The binder covered a stretch of β-sheet on the target, a SnoaL-like domain-containing protein from Streptomycetaceae, along with neighbouring loops and a short piece of helix. This surface offered nonpolar side chains, scattered charges and exposed backbone groups.

Target sequence: MTYRTPPTYLGSGDPVRQRKDYYPPWLDNLADDVTLEAGVFNGTIHGAKDVRAILSYARTLYEFQDFIYIGKYGENGFVEDYAATVDGRPIANIAVVYKNEEGKTQHLVMNHRPLPMLQYFSRKLGEHFAGTEYAKYCVDPADADRD

Starting design, a 94-residue minibinder: DKLKRLLSYMERLLRRMKSSLEDLDPDSKSAKKLKKLIKELKKLIEKAKDFAEGASSVSKKSAKKFVSKIAKEAFEISNKYNEVLHNYYYNGSQ

The predicted pose of the binder on its target:
């Protein structure tokens, strides 16, 4: 694996931030019983409907995505590592995507950094999905503030 | 200035693209597409360097327009490069 270099140009206010959003190919190819685990969620998300609904919103929070590394994950998957901004603030995420024997997306693991931005991203998800069937996967904003 | 930062970004992008190419099956469609993108980025870098050499004789307004145009083209190349890698690693060797 070739070592990646973190991005240093794509900061807030630069013209290059205005490019079009990336759309992940694995999001349109979910197994019916796909699972998703991430630090921003409260527990494992099960099923293509829920994973697609949550990630379809979550990805809109990024003003751009600048991929630092894309490479093989095990036998039938890949890892992506990217920098981005949310409300002008820098964040990064590493996502591991594993396919099943049918070539469908079967398992996702996602972890954001740094910790304050993971917490910020999690709060935005909780605020958006409050009162919906998806709230069960989100950290309660009131509980997050208490802790 | 912004032109220097853009040149630095494009040079780093070029290094990543070349490194990625080494990891791909050289006979794959993905490798062929990546080689083409590398050539496009090299030309773009040369264009930016040539502009930088003459920058003192160009108005602020013209310089800003040039940098914005180059940045947009570099972003388009970066997006295509990411698409090549996502396709290669998610959909398999091609």
């Amino acid at each position: 694996m070739t070592y990646r270099t973190p991005p240093t140009y794509l900061g807030s206010g630069d013209p290059v931030r205005q490019r079009k959003d990336y759309y992940p190919p694995w999001l349109d190819n979910l197994a019916d019983d796909v699972t998703l685990e991430a630090g921003v969620f409260n527990g494992t998300i099960h099923g293509a409907k829920d994973v697609r609904a949550i990630l379809s919103y979550a990805r809109t929070l990024y003003e751009f995505q600048d991929f630092i590394y894309i490479g093989k994950y095990g036998e039938n998957g890949f890892v992506e590592d990217y920098a981005a901004t949310v409300d002008g603030r820098p964040i990064a995420n590493i996502a591991v995507v594993y396919k099943n024997e049918e070539g469908k997306t079967q398992h996702l693991v996602m972890n954001h950094r740094p910790l304050p931005m993971l917490q910020y991203f999690s709060r935005k998800l909780g605020e958006h999905f409050a009162g919906t069937e998806y709230a069960k996967y989100c950290v309660d904003p009131a509980d997050a503030d208490r802790d | 200035d912004k032109l220097k930062r853009l040149l630095s970004y494009m040079e780093r992008l070029l290094r990543r693209m070349k490194s990625s190419l080494e990891d791909l099956d050289p006979d794959s469609k993905s490798a062929k597409k990546l080689k083409k993108l590398i050539k496009e980025l090299k030309k773009l870098i040369e264009k930016a360097k040539d502009f930088a050499e003459g920058a003192s004789s160009v108005s602020k307004k013209s310089a800003k327009k040039f940098v914005s145009k180059i940045a947009k083209e570099a972003f388009e190349i970066s997006n295509k490069y990411n698409e090549v890698l996502h396709n290669y690693y998610y959909n398999g060797s091609q």

At the start, the binder's first helix lay against target Y9 and reached the backbone of target F67 through R16. Its third helix set F75 against the target's N-terminal loop region, while N82, L85, H86, Y89 and Y90 followed the sheet from target F67 and I70 toward F78 and K99. Every structure and binding effect described here came from modelling, and none has been checked by experiment. Each candidate was made from the current lead, the best design up to that point, and compared with it. Replacements always refer to the binder.

L6G, in the first helix, left predicted binding about the same. The leucine had rested against target Y9, whereas glycine made no lasting contact, which suggests that this small hydrophobic contact contributed little. The starting design remained the current lead.

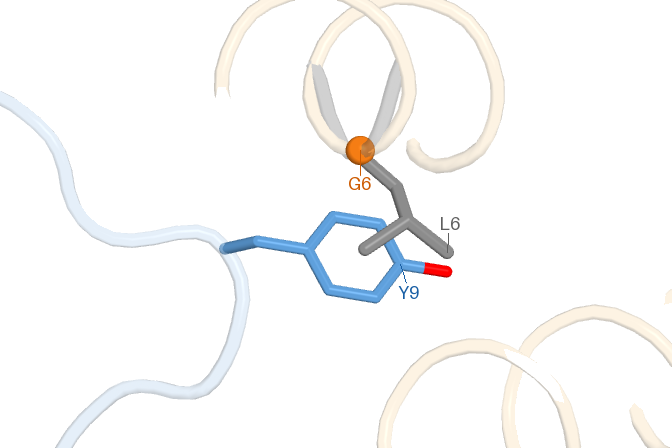
L6G near target Y9, with the old binder laid onto the new pose, the old side chain in gray, the new residue in orange and the target in blue. The close-ups each come from a single predicted structure, whose polar contacts are dashed; the text goes by what most predictions agree on, which may be fewer bonds.

Y81R, in the third helix, was predicted to strengthen binding greatly. The tyrosine had had no stable partner on the target, but arginine hydrogen-bonded to the backbone of target F67. Its long, flexible side chain ends in hydrogen-bond donors, which suit a strand's exposed carbonyl oxygen. This candidate became the current lead.

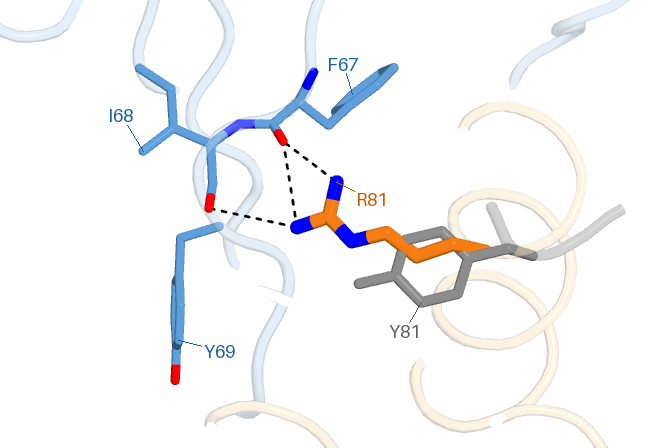
Y81R beside target F67, I68 and Y69.

Y90L made the design less likely to bind, by the model. Near the end of the third helix, the tyrosine had nestled among target P25, W26, N29, F78, V97 and K99, hydrogen-bonding to N29 and T105. Leucine retained P25, W26, F78 and a backbone hydrogen bond to K99 but lost the rest. It probably filled this site less completely than an aromatic ring, and it was not kept.

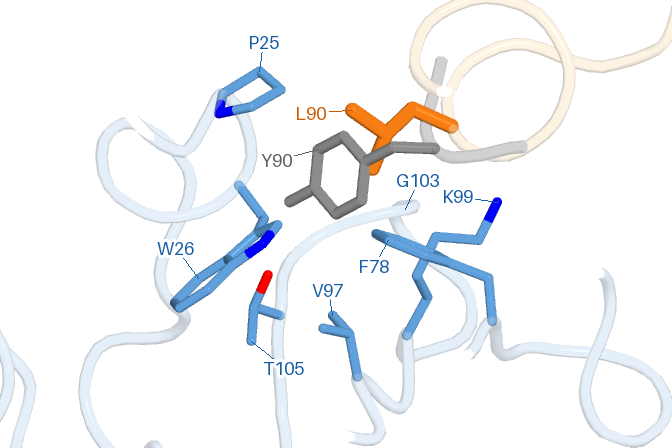
Y90L among target P25, W26, F78, V97, K99 and T105.

R81S/N82A/Y90Q was predicted to weaken binding and was set aside. Serine lost the bond to the target F67 backbone, alanine kept contact with target F67 but not I70, and glutamine held only target P25, W26 and F78 from the tyrosine's site. The binder also shifted on the target. With these changes arriving together, the loss could not be assigned to any one replacement.

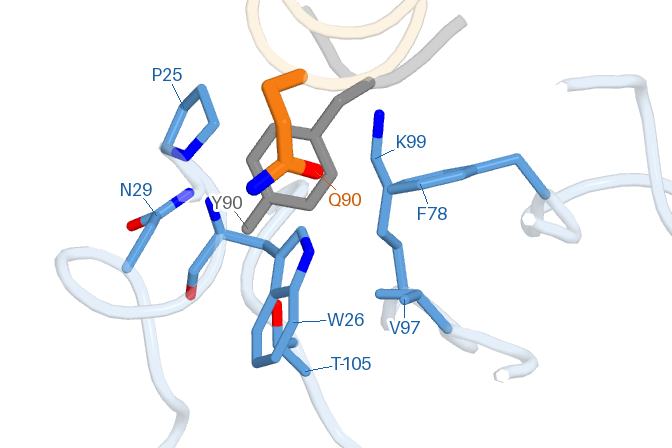
Y90Q with target P25, W26, N29, F78, V97, K99 and T105.

With R5N/L6I/R81Q, the model rated the design much less likely to bind. In the first helix, asparagine gave up the arginine's faint contact with target Y9 and L10, while position 6 had no lasting contact before or after. Glutamine at 81 lost the bond to the target F67 backbone, and the salt bridge from binder R16 to target D66 also disappeared. Position 81 was a plausible cause, though this candidate did not isolate it.

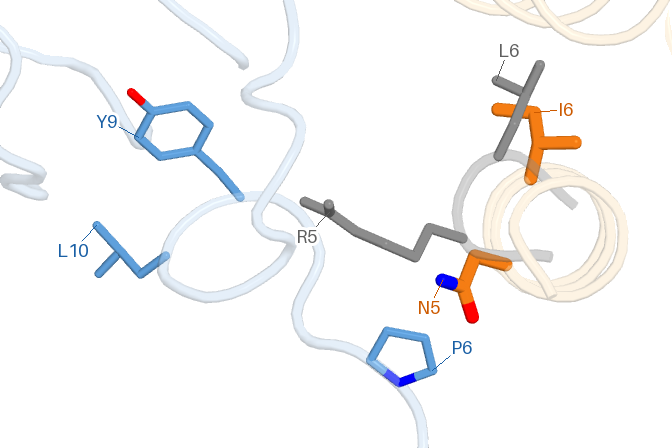
R5N/L6I near target P6, Y9 and L10.

R81S alone was predicted to weaken binding sharply. Serine can donate a hydrogen bond, but it was apparently too short to reach the target F67 backbone. Binder R16 also lost its salt bridge to target D66, and binder N79 its hydrogen bond to target D21. The arginine may therefore have steadied contacts beyond its own, and it stayed in the current lead.

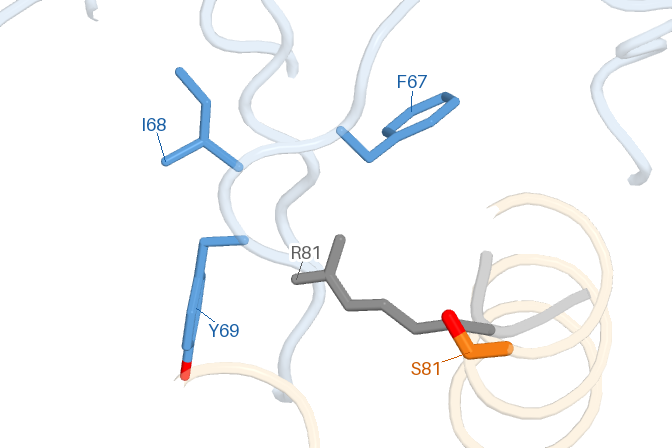
R81S beside target F67, I68 and Y69.

R16G/A71E/Y90R left the design far less likely to bind in the model. Glycine removed the salt bridge to target D66 and the contact with I68, only grazing Y69. Glutamate at 71 gained a hydrogen bond to target Y9, and arginine at 90 paired with target E80 while losing much of the tyrosine's packing. The binder moved on the surface, and the new polar contacts evidently did not make up for the losses. None of these replacements was kept.

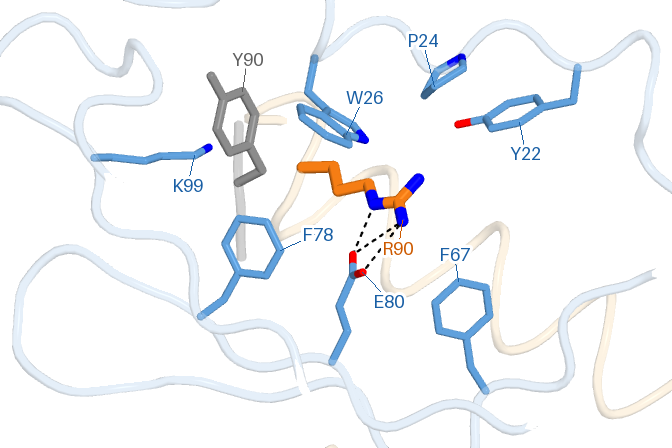
Y90R with target Y22, W26, F67, F78, E80 and K99.

Y9E, in the first helix, was predicted to weaken binding. The binder's tyrosine had only brushed target D66, while glutamate lay against target T8 and Y9, and binder N79 lost its bond to target D21. A negative charge near D66 may have been unfavourable, or the aromatic ring may have mattered more than its light contact suggested.

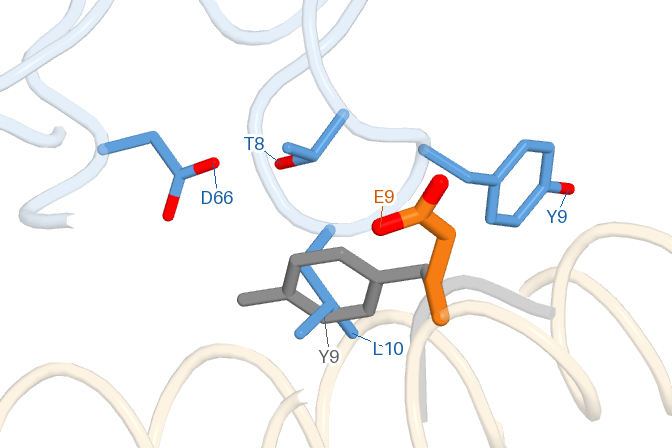
Binder Y9E near target T8, Y9, L10 and D66.

For R16Y, the prediction was much weaker binding. Tyrosine preserved the contact with target I68 but could not replace the salt bridge to target D66. Gains elsewhere, including a hydrogen bond from binder Y9 to that same aspartate, did not compensate. This pointed to the positive charge as the useful feature of R16, which was retained.

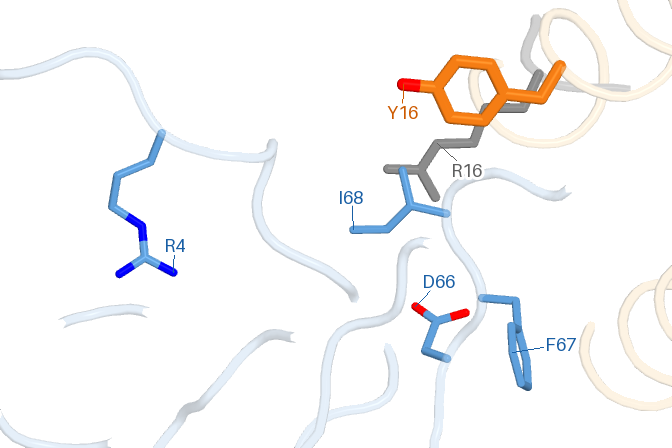
R16Y alongside target R4, D66, F67 and I68.

V67Y, in the third helix, left the design about as likely to bind, by the model. Neither valine nor the larger tyrosine engaged the target consistently, so the added bulk seemed to find no partner. The bond from binder N79 to target D21 vanished here too, suggesting that its loss alone cost little. The current lead was unchanged.

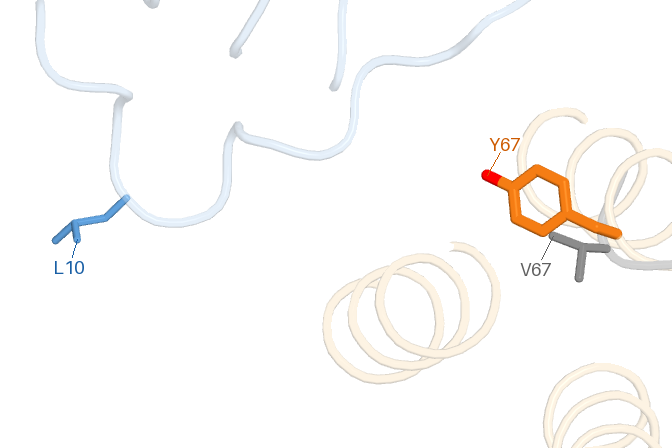
V67Y near target L10.

Y9I was predicted to weaken binding and was dropped. Isoleucine settled against target T8, Y9 and L10 in place of the tyrosine's slight contact with D66, so the contacts did not readily explain the result. Since both a charged and a nonpolar replacement fared worse, loss of the tyrosine itself was a simpler explanation than charge repulsion.

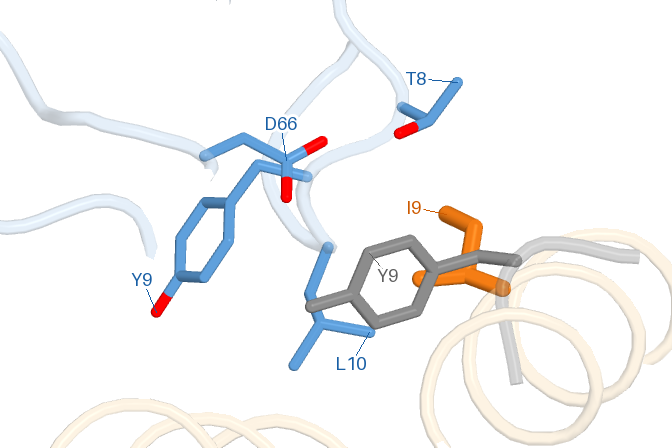
Binder Y9I with target T8, Y9, L10 and D66.

By the model, R81H made binding less likely. Histidine formed no lasting target contact, and both the bond to the target F67 backbone and the salt bridge from binder R16 to target D66 were lost. Like serine and glutamine, histidine can donate hydrogen bonds, but it probably lacked the reach of arginine.

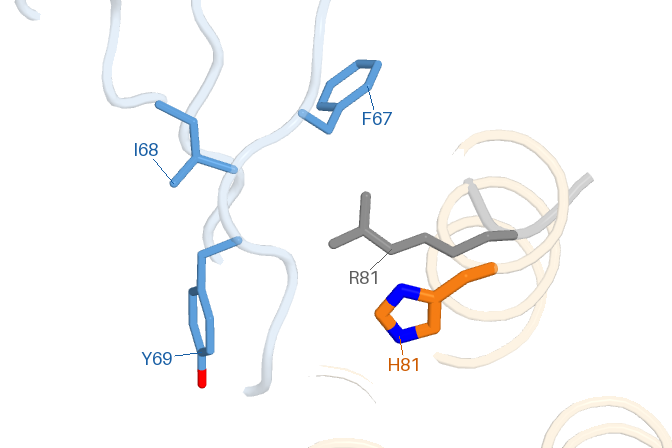
R81H beside target F67, I68 and Y69.

F75W/E76D/N82A, all in the third helix, was predicted to strengthen binding. The phenylalanine had touched target Y9 and V16, whereas tryptophan spread across L10, R17, F64 and D66, linking the target's N-terminal loop region to the sheet. Position 76 had no lasting contact either way, and alanine at 82 kept target F67 while losing I70. Binder Y9 also gained a hydrogen bond to target D66. All three replacements entered the current lead, their separate contributions unresolved by this candidate.

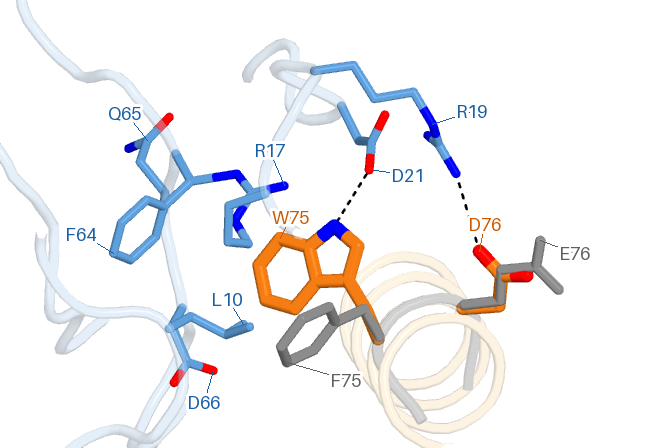
F75W/E76D with target L10, R17, R19, D21, F64 and D66.

W75F, which restored the phenylalanine while keeping D76 and A82, made the design less likely to bind in the model. The smaller ring retained target L10 but lost R17, F64 and D66. This isolated a contribution from tryptophan, probably because its broad indole ring spanned a gap that phenylalanine could not. W75 stayed.

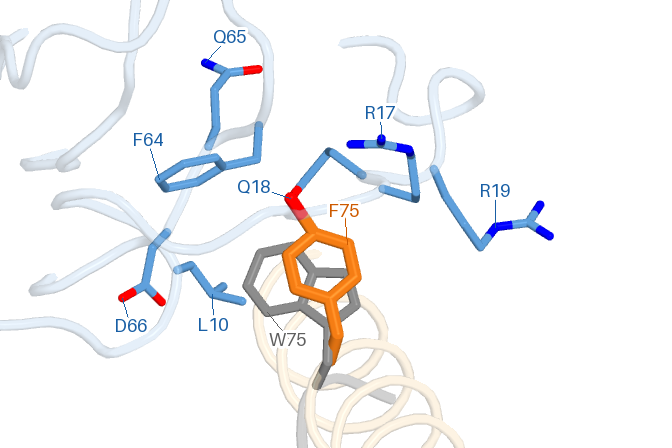
W75F among target L10, R17, R19, F64 and D66.

K2A, at the start of the first helix, made no clear difference to predicted binding. The lysine had only skimmed target Y9, and alanine had no regular contact, as might be expected of a peripheral position. The current lead kept its lysine.

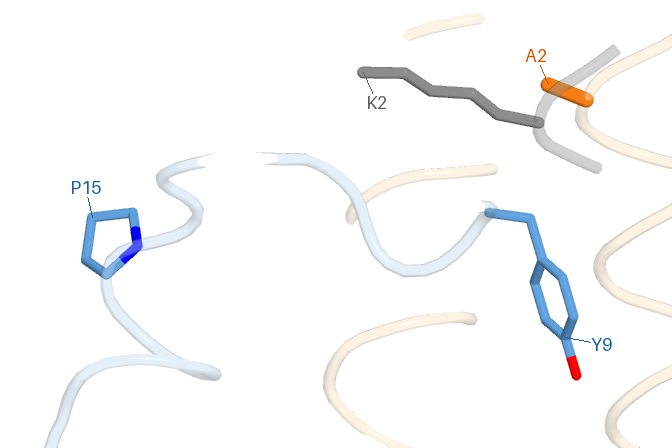
K2A near target Y9 and P15.

D23R, farther along the first helix, made the design more likely to bind, by the model. The aspartate had scarcely reached target Y69, while arginine lay against that residue and hydrogen-bonded to the backbone of target I70. As at position 81, a long donor side chain appeared to suit the exposed strand. Binder V67 and A71 also gained contacts with target G11 and L10, respectively, and this candidate became the current lead.

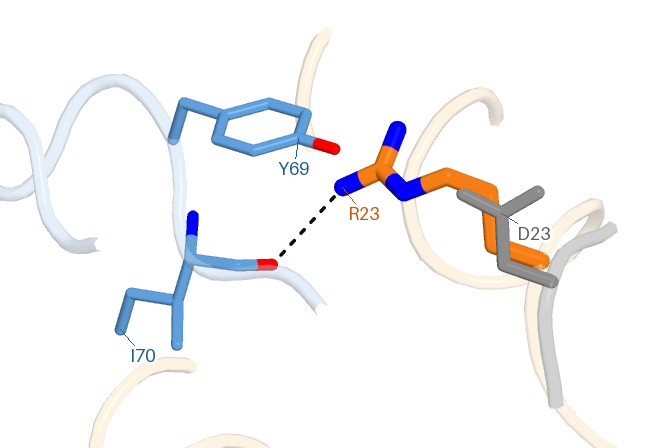
D23R beside target Y69 and I70.

With Y90F, predicted binding was essentially unchanged. Phenylalanine lost the hydrogen bonds to target N29 and T105 but stayed against P25, W26, N29, F78 and K99. Set beside the leucine result, this suggested that the aromatic ring mattered more than the hydroxyl, although new contacts from binder E83 and H86 to target Y22 may have offset a loss. The current lead retained tyrosine.

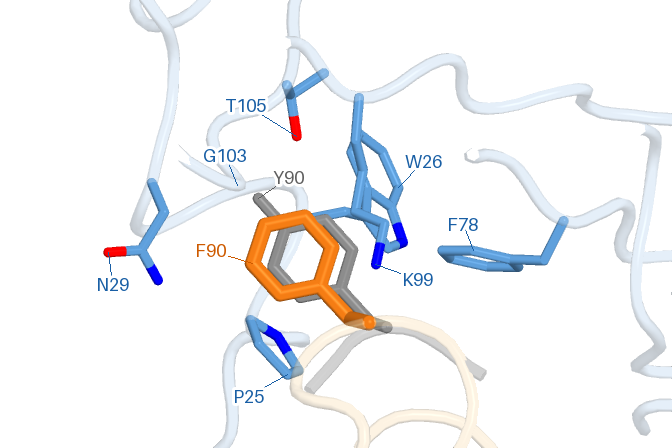
Y90F among target P25, W26, N29, F78, K99 and T105.

R81V was predicted to weaken binding and was not adopted. In the current lead, arginine hydrogen-bonded to the backbones of target F67 and I68, which valine's short, nonpolar side chain could not do. Binder V67, A71 and W75 also lost interactions with the target's loop region, again suggesting that R81 helped seat the helix.

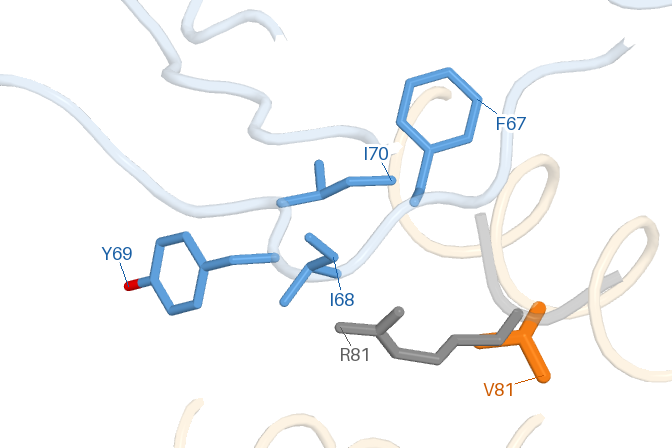
R81V beside target F67, I68, Y69 and I70.

The best design overall carried D23R/F75W/E76D/Y81R/N82A. By the model, it was far more likely to bind than the starting design, and its interface was predicted with confidence.

Final sequence: DKLKRLLSYMERLLRRMKSSLERLDPDSKSAKKLKKLIKELKKLIEKAKDFAEGASSVSKKSAKKFVSKIAKEAWDISNKRAEVLHNYYYNGSQ

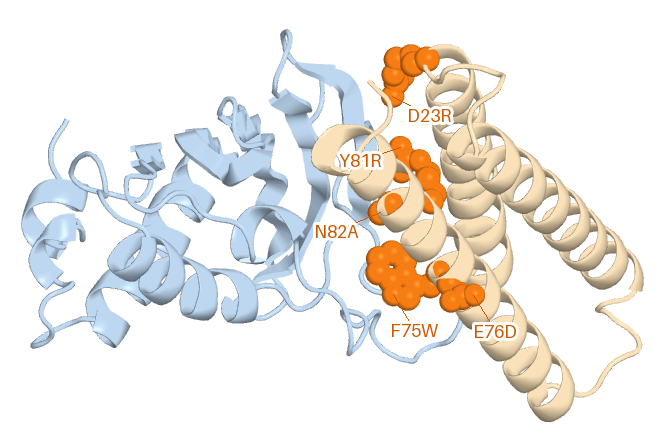
The whole final complex, with the target in pale blue, the binder in pale orange and the side chains that differ from the start as orange spheres.

Against this target, the predictions favoured long, positively charged side chains along the strand from target D66 to I70. Binder R81 bonded to the backbone of target F67 and I68, binder R23 to the backbone of target I70, and binder R16 paired with target D66. They also favoured aromatic rings on either side: tryptophan at binder position 75 against target L10 and F64, tyrosine at binder position 9 near target D66, and tyrosine or phenylalanine at binder position 90 against target P25, W26 and F78. Binder L85, H86 and Y89 covered the patch around target I70, with H86 also bonding to target E80, but these positions were never varied.

The changes to avoid, by the same predictions, were shorter side chains at binder position 81, loss of the charge at 16, a smaller ring at 75, and nonaromatic residues at 9 or 90. The single replacements tried at binder positions 2, 6 and 67 made little difference.